# A nanobody against a bacterial EndoU nuclease domain

A binder that covers a mixed protein surface has to bury nonpolar groups closely while finding partners for the polar groups it takes out of water. This site, on an EndoU nuclease domain-containing protein from Pseudomonadaceae, poses that problem with aromatic rings, prolines, acidic side chains and exposed backbone. All structures and binding effects here are computed rather than measured.

Target: MASLFSPGRGAGSKPSESGAKTTGKDYVDILSPDAKQHILYGDKPGSGGHMWPGQPGKTVFPQSWSADKIVHEVGDIATSPSTKWYAQTGTGGIYTGKGDPAKWVAYEVRDGVRMRVVYQPATGKVITAFPDNAPIPPYKPIK

Starting nanobody: QVQLQESGGGLVQAGGSLRLSCAASGNTRGLLTMGWYRQAPGKEREFVAAIHIQSVTSYADSVKGRFTISRDNAKNTVYLQMNSLKPEDTAVYYCASGGRRYWGQGTQVTVSS

A model of the two together, with the target as the first chain:
């Protein structure tokens, strides 16, 4: 299994056993059908999502990334214990000081794509994810 | 599917301590945040504490300083150490996933004065 033996591609991961073959159902508890719809295709007919070819005003994942690939990478980022999270709202807790569910954000590079993932620990759900090369705001690190 | 099973409830004198456990089984990969809720008779279920898999915690104001949530990720188990218990802590305590999709059956905690 040459493609599955080493760090750096560990992800990668072929064949057999690999996360590259993981379907969206492996992440059903953190990637709801609505979140997948939002990320991939948009919320309305014709609005477009982040899956190629997208629509004006939205960043898009590479054409070579299938829906299953996008869902896998988002789910893997959201579930990895090594993901570096930052406080998008609040001061680093699961809830903000006012008691609202906090939003956490991560920026991770996967196969050359810098991805932004927004997650709510209180609800256990990914809110959105997309390719993002914009300057990163000075969010405070979680922990 | 995920199953959550609480244990550790019981009767205790005011000022005493109890430790609740919640063991998760099934497809636990997505159980990043786990928490405890409680419900006293005639009252709405209320948040007690939550912990993320990366150890970030949150507590209701009424239990801060007295209760400590922790987890053992290798065992898929979350704990609630309850110290300095008061009669108003009397409730059924429920373990829940962060999305509140999965709930345990609850364990009774009764604090006598």
């Amino acid at each position: 299994m040459a493609s599955l033996f080493s760090p750096g591609r560990g992800a990668g991961s072929k064949p057999s056993e690999s996360g590259a073959k993981t379907t969206g159902k492996d992440y059903v508890d953190i990637l709801s059908p609505d979140a997948k719809q939002h990320i991939l295709y948009g919320d309305k007919p014709g609005s477009g999502g982040h899956m190629w070819p997208g629509q004006p005003g939205k960043t898009v994942f590479p054409q070579s990334w299938s829906a299953d690939k996008i869902v896998h990478e988002v789910g893997d980022i959201a579930t990895s214990p090594s993901t570096k999270w930052y406080a998008q709202t609040g001061t680093g807790g699961i809830y903000t000081g006012k008691g609202d569910p906090a939003k956490w954000v991560a920026y991770e590079v996967r196969d050359g794509v810098r991805m932004r993932v927004v997650y709510q620990p209180a609800t256990g759900k990914v809110i959105t994810a997309f390719p993002d090369n914009a300057p990163i705001p000075p969010y405070k690190p979680i922990k | 599917q995920v199953q959550l099973q609480e244990s550790g409830g019981g009767l205790v004198q005011a000022g005493g301590s109890l430790r609740l456990s919640c063991a998760a089984s099934g497809n636990t990969r997505g159980l990043l945040t786990m928490g405890w809720y409680r419900q006293a008779p005639g009252k709405e279920r209320e948040f007690v504490a939550a912990i993320h898999i990366q150890s970030v915690t949150s507590y209701a104001d009424s239990v801060k300083g007295r209760f400590t949530i922790s987890r053992d990720n290798a065992k898929n188990t979350v704990y609630l150490q309850m110290n300095s218990l008061k009669p108003e802590d009397t409730a059924v305590y429920y373990c829940a996933s962060g999305g509140r999709r999965y709930w345990g059956q609850g364990t009774q905690v009764t604090v006598s004065s």

Numbering is sequential along each chain, with no antibody scheme applied. Each round modifies the parent sequence, the best design up to that point.

## Round 1: A50->Y

A50->Y likely disfavors complex formation, and strongly. The binder's A50, in CDR2, only grazes target I94, and with tyrosine the complex has no reliable predicted structure. A phenol ring may need more room than this position offers.

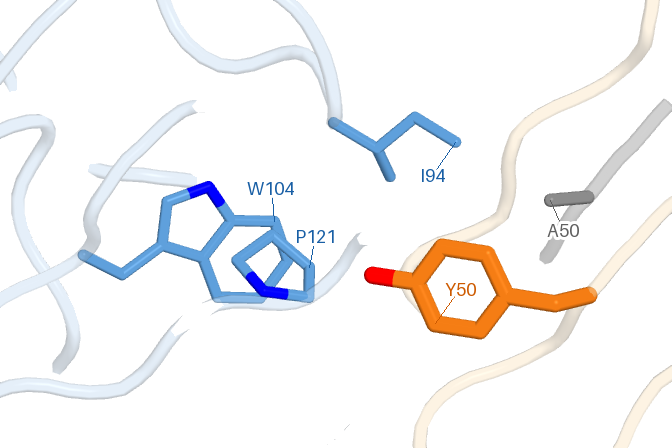
A50->Y near target I94, W104 and P121, with the old side chain gray, the new one orange and target residues blue. These views use one predicted model apiece and draw its polar contacts as dashes; the text counts only contacts that most of the models share.

## Round 2: R29->M

For R29->M, the prediction is sharply reduced binding. In CDR1, the binder's R29 lies against target Y27 and hydrogen-bonds to it. Methionine keeps a long, flexible chain but lacks the charge and hydrogen-bond donors, which may matter beside the target's acidic D26 and D29. The variant cannot be placed with confidence, so this remains an inference.

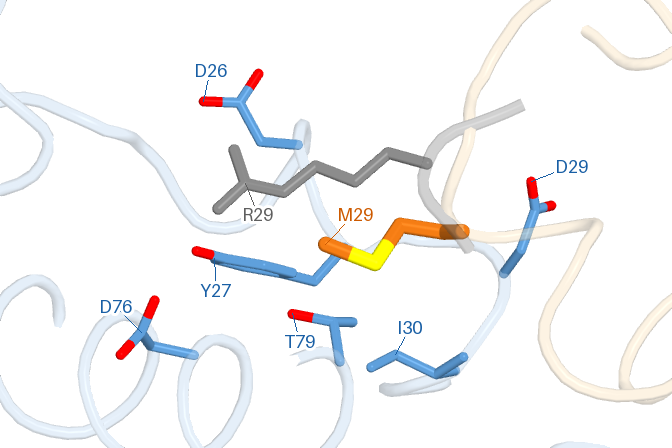
R29->M, laid onto the parent's pose, near target D26, Y27 and D29.

## Round 3: T33->W + G98->L

In the calculations, T33->W + G98->L appears to compromise binding severely. The binder's T33 (CDR1) rests on target P121 and hydrogen-bonds to its backbone, while G98 (CDR3) skims target A122, T123 and G124. No dependable binding mode emerges for the variant. Both replacements add bulk, so crowding is plausible, but neither can be blamed separately.

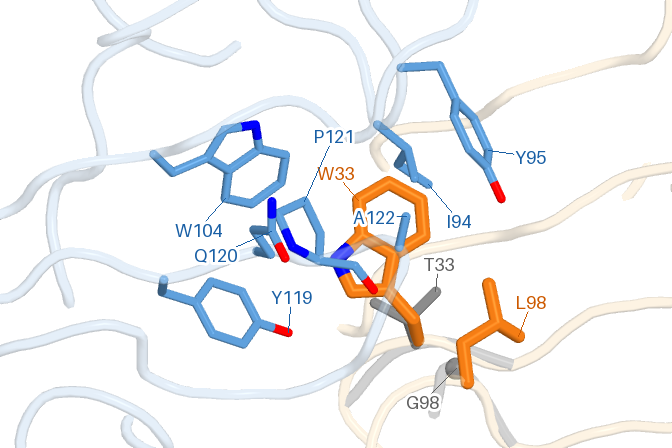
T33->W + G98->L, laid onto the parent's pose, near target Y119, P121 and A122.

## Round 4: T33->V + Y102->H

Carrying T33->V + Y102->H, the modelled complex appears more stable than that of the parent sequence. Valine has threonine's branched shape with a methyl in place of the hydroxyl. It gives up the hydrogen bond to target P121 but still packs on that residue, whose nonpolar ring may suit it. In CDR3, Y102 packed against and hydrogen-bonded to target D29, whereas H102 has no persistent contact.

Elsewhere, binder R29 loses its hydrogen bond to target Y27, so that bond alone is unlikely to explain round 2. Binder S58 trades packing on target I94 for a hydrogen bond to its backbone. The credit cannot be divided between the replacements, and both are carried forward.

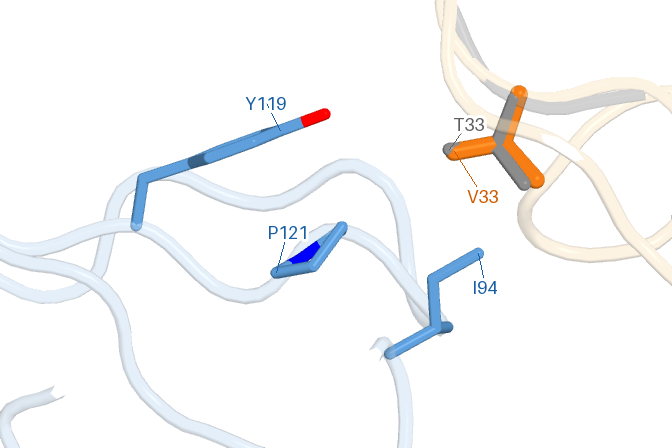
T33->V near target I94, Y119 and P121, with the old binder laid onto the new pose.

## Round 5: L31->I

The L31->I variant is predicted to be a stronger binder than the parent sequence. In CDR1, L31 has no lasting contact, and I31 just brushes target D29. More changes nearby: binder L32 packs on target I30, H102 hydrogen-bonds to target D29, and S58 returns from hydrogen bonding to packing at target I94. Branching closer to the backbone may help by adjusting the loop's shape. I31 joins the parent sequence.

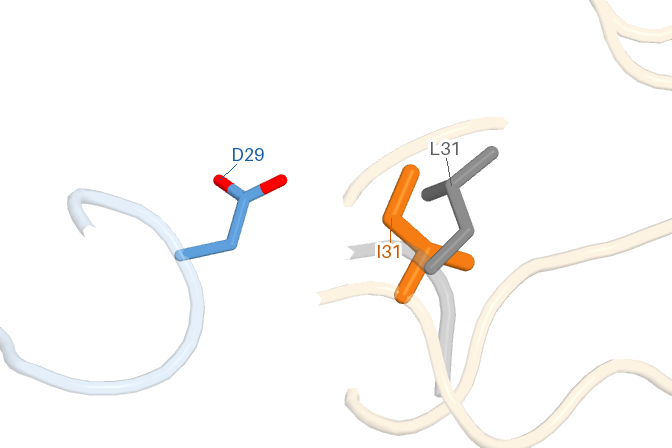
L31->I beside target D29.

## Round 6: G98->A

G98->A likely favors complex formation. Like glycine, the binder's alanine lightly touches the target stretch from P121 to G124, while binder Q54 loses its hydrogen bond to the backbone of target S80. These contacts do not explain the gain. The added methyl may restrain CDR3 or fill a small gap. A98 is carried forward.

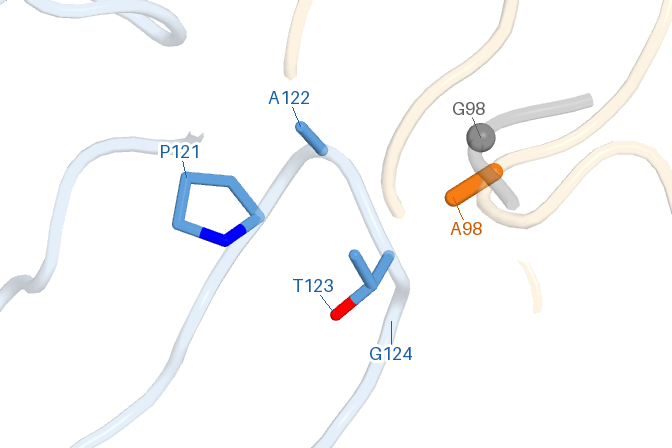
G98->A beside target P121, A122, T123 and G124.

## Round 7: A98->F

The predicted effect of A98->F is reduced binding. The binder shifts, and F98 makes only glancing contact with target Y95 and A122. Binder R29 gains packing on target V28 and Q54 recovers its bond to target S80, but G99 loses a backbone-to-backbone hydrogen bond with target A122. The ring seems to be accommodated at the cost of that close approach.

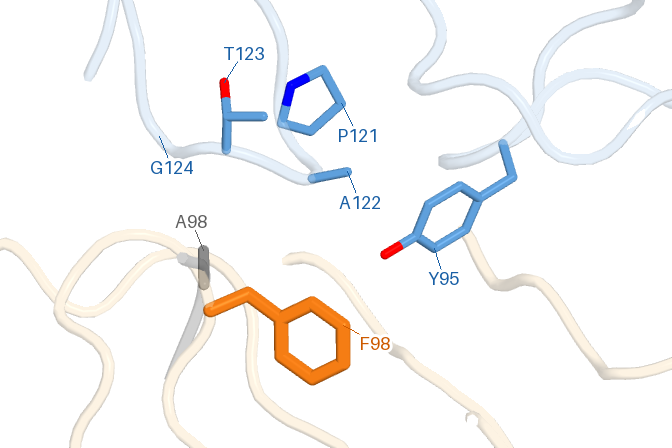
A98->F near target Y95 and P121 to G124.

## Round 8: A98->H

As modelled, A98->H appears to compromise binding heavily. Alanine's light contact along target P121 to G124 gives way to histidine packing on G124. The imidazole may be both too large and too polar for a spot where it finds no hydrogen-bond partner. Together with round 7, this suggests room for a methyl but little for a ring.

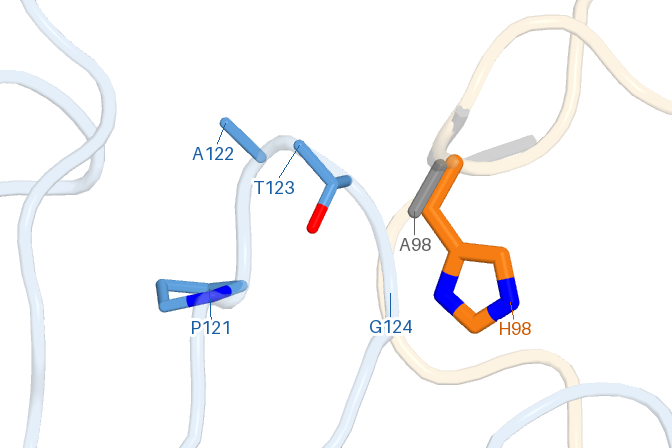
A98->H beside target P121, A122, T123 and G124.

## Round 9: V33->F + R101->Q

With V33->F + R101->Q, the predicted complex appears far less stable than that of the parent sequence, and its geometry is uncertain. Binder V33 packs on target P121. R101, in CDR3, formed a salt bridge with target D29 in the starting design but has no regular partner by now. Crowding at position 33 would fit round 3 as well, although the lost charge could also contribute.

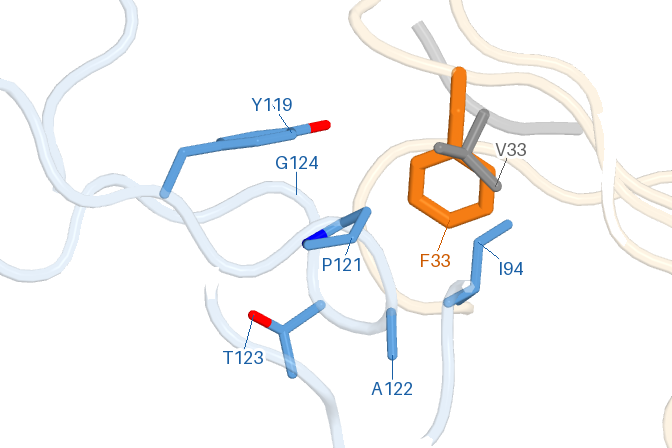
V33->F near target I94, Y119 and P121.

## Round 10: G99->A

Built from the parent sequence, the G99->A variant is predicted to be the weaker binder. The backbone of G99, in CDR3, hydrogen-bonds to that of target A122, whereas A99 merely grazes target T123. Framework residue F47 also loses its packing on target Y95. Glycine probably permits a backbone shape or closeness that even a methyl disturbs.

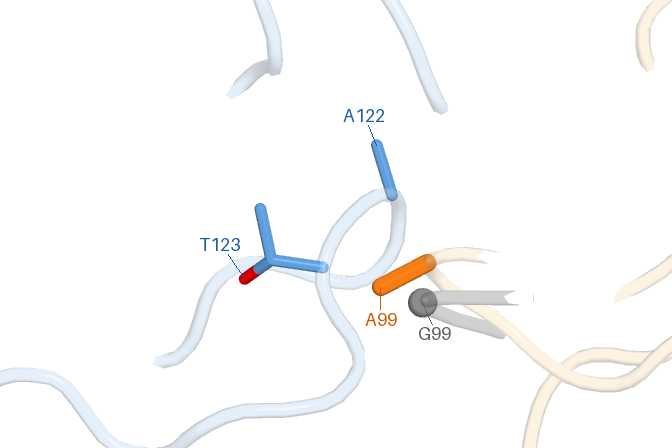
G99->A beside target A122 and T123.

## Round 11: N27->W + Q54->N

N27->W + Q54->N likely disfavors complex formation to a large degree, and leaves no credible pose. The binder's N27 (CDR1) lightly touches target K25, D26 and Y27. Q54 (CDR2) packs on target P81 and hydrogen-bonds to the backbone of P81 and T83. Asparagine keeps the amide but is a methylene shorter and may fall short of those partners. The bulky tryptophan could equally be responsible.

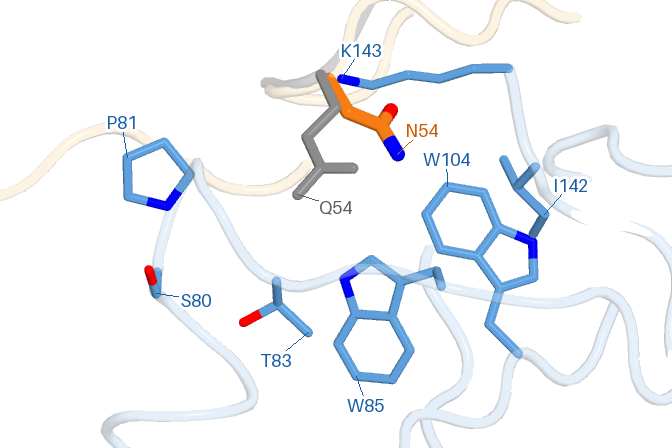
Q54->N, laid onto the parent's pose, near target S80, P81 and T83.

## Round 12: A50->Y

Tried on the current parent sequence, A50->Y is again predicted to reduce binding greatly. Binder A50 still sits at the edge of target I94, and the tyrosine variant again lacks a trustworthy pose. The intervening replacements have apparently made no room for the ring.

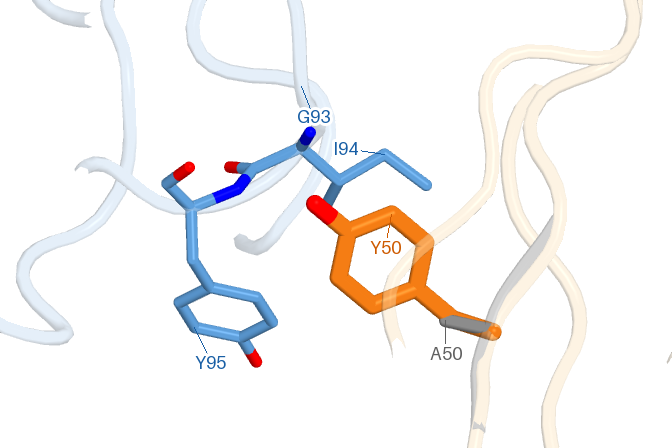
A50->Y, laid onto the parent's pose, near target G93, I94 and Y95.

## Round 13: Q54->D

By calculation, Q54->D appears to compromise binding drastically, with no well-defined complex. The binder's glutamine can donate hydrogen bonds to the backbone at target P81 and T83. Aspartate is shorter, normally cannot donate, and would bring a negative charge toward backbone carbonyls. Lost reach would fit both this result and round 11.

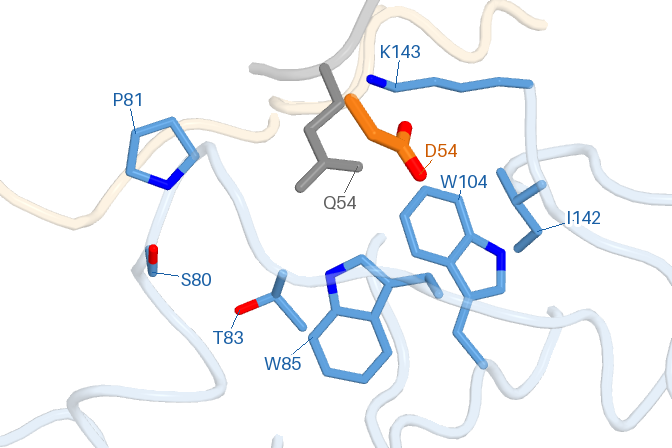
Q54->D, laid onto the parent's pose, near target S80, P81 and T83.

## Round 14: S58->L

Carrying S58->L, the complex is expected to be much less stable than that of the parent sequence. In CDR2, the binder's S58 now hydrogen-bonds to the backbone of target I94 and Y95, and the leucine variant settles into no convincing pose. Although those target side chains are hydrophobic, the serine engages their polar backbone, where leucine probably adds bulk without supplying a partner.

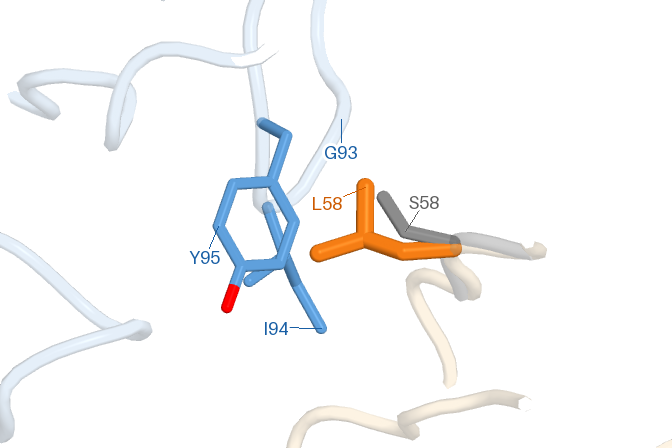
S58->L, laid onto the parent's pose, near target G93, I94 and Y95.

## Round 15: T28->I + L32->I

The T28->I + L32->I variant is predicted to be a far weaker binder than the parent sequence. Both positions lie in CDR1, and position 28 makes no sustained contact with either side chain. L32 packs on target T79 and Y119, but I32 keeps only T79. Binder A98 gains packing on target T123, while G99 loses its backbone bond to target A122. Leucine's shape may be needed to reach Y119, though an effect of I28 on the loop cannot be excluded.

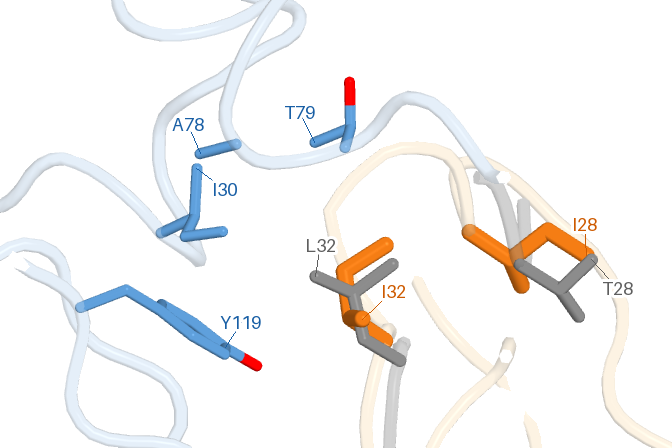
T28->I + L32->I near target I30, T79 and Y119.

## The resulting design

The best design comes from round 6 and carries L31->I + T33->V + G98->A + Y102->H. It is predicted to bind far better than the starting nanobody, with a confidently modelled interface.

Final nanobody: QVQLQESGGGLVQAGGSLRLSCAASGNTRGILVMGWYRQAPGKEREFVAAIHIQSVTSYADSVKGRFTISRDNAKNTVYLQMNSLKPEDTAVYYCASAGRRHWGQGTQVTVSS

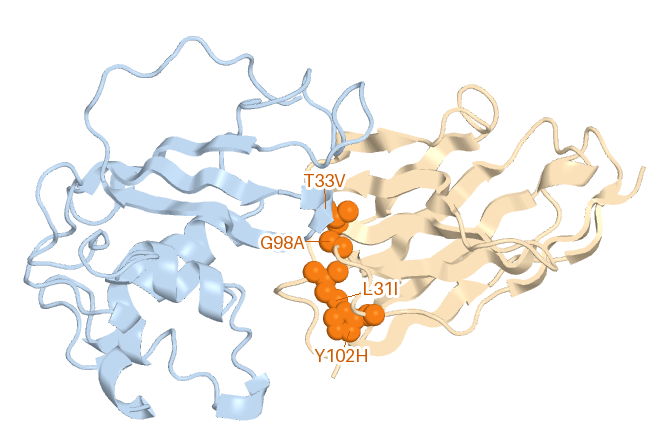
The final complex, with the target pale blue, the binder pale orange and side chains that differ from the start as orange spheres.

## What this target wants

The predictions favor compact nonpolar packing from CDR1, with leucine at binder position 32 against target T79 and Y119, valine at 33 against target P121, and isoleucine at 31 in support. Binder H52 and V56 pack on target W104, and F47 on target Y95, though these binder positions were never varied.

The favored polar contacts are to the target's backbone: glutamine at binder position 54 for target P81 and T83, serine at 58 for target I94 and Y95, and glycine at 99 for target A122. Alanine suits binder positions 50 and 98, and arginine is preferred to methionine at 29.

The predictions argue against rings at binder positions 50 and 98, and probably at 33. They also disfavor a short acidic residue at 54, a bulky hydrophobic one at 58, and even a methyl at 99.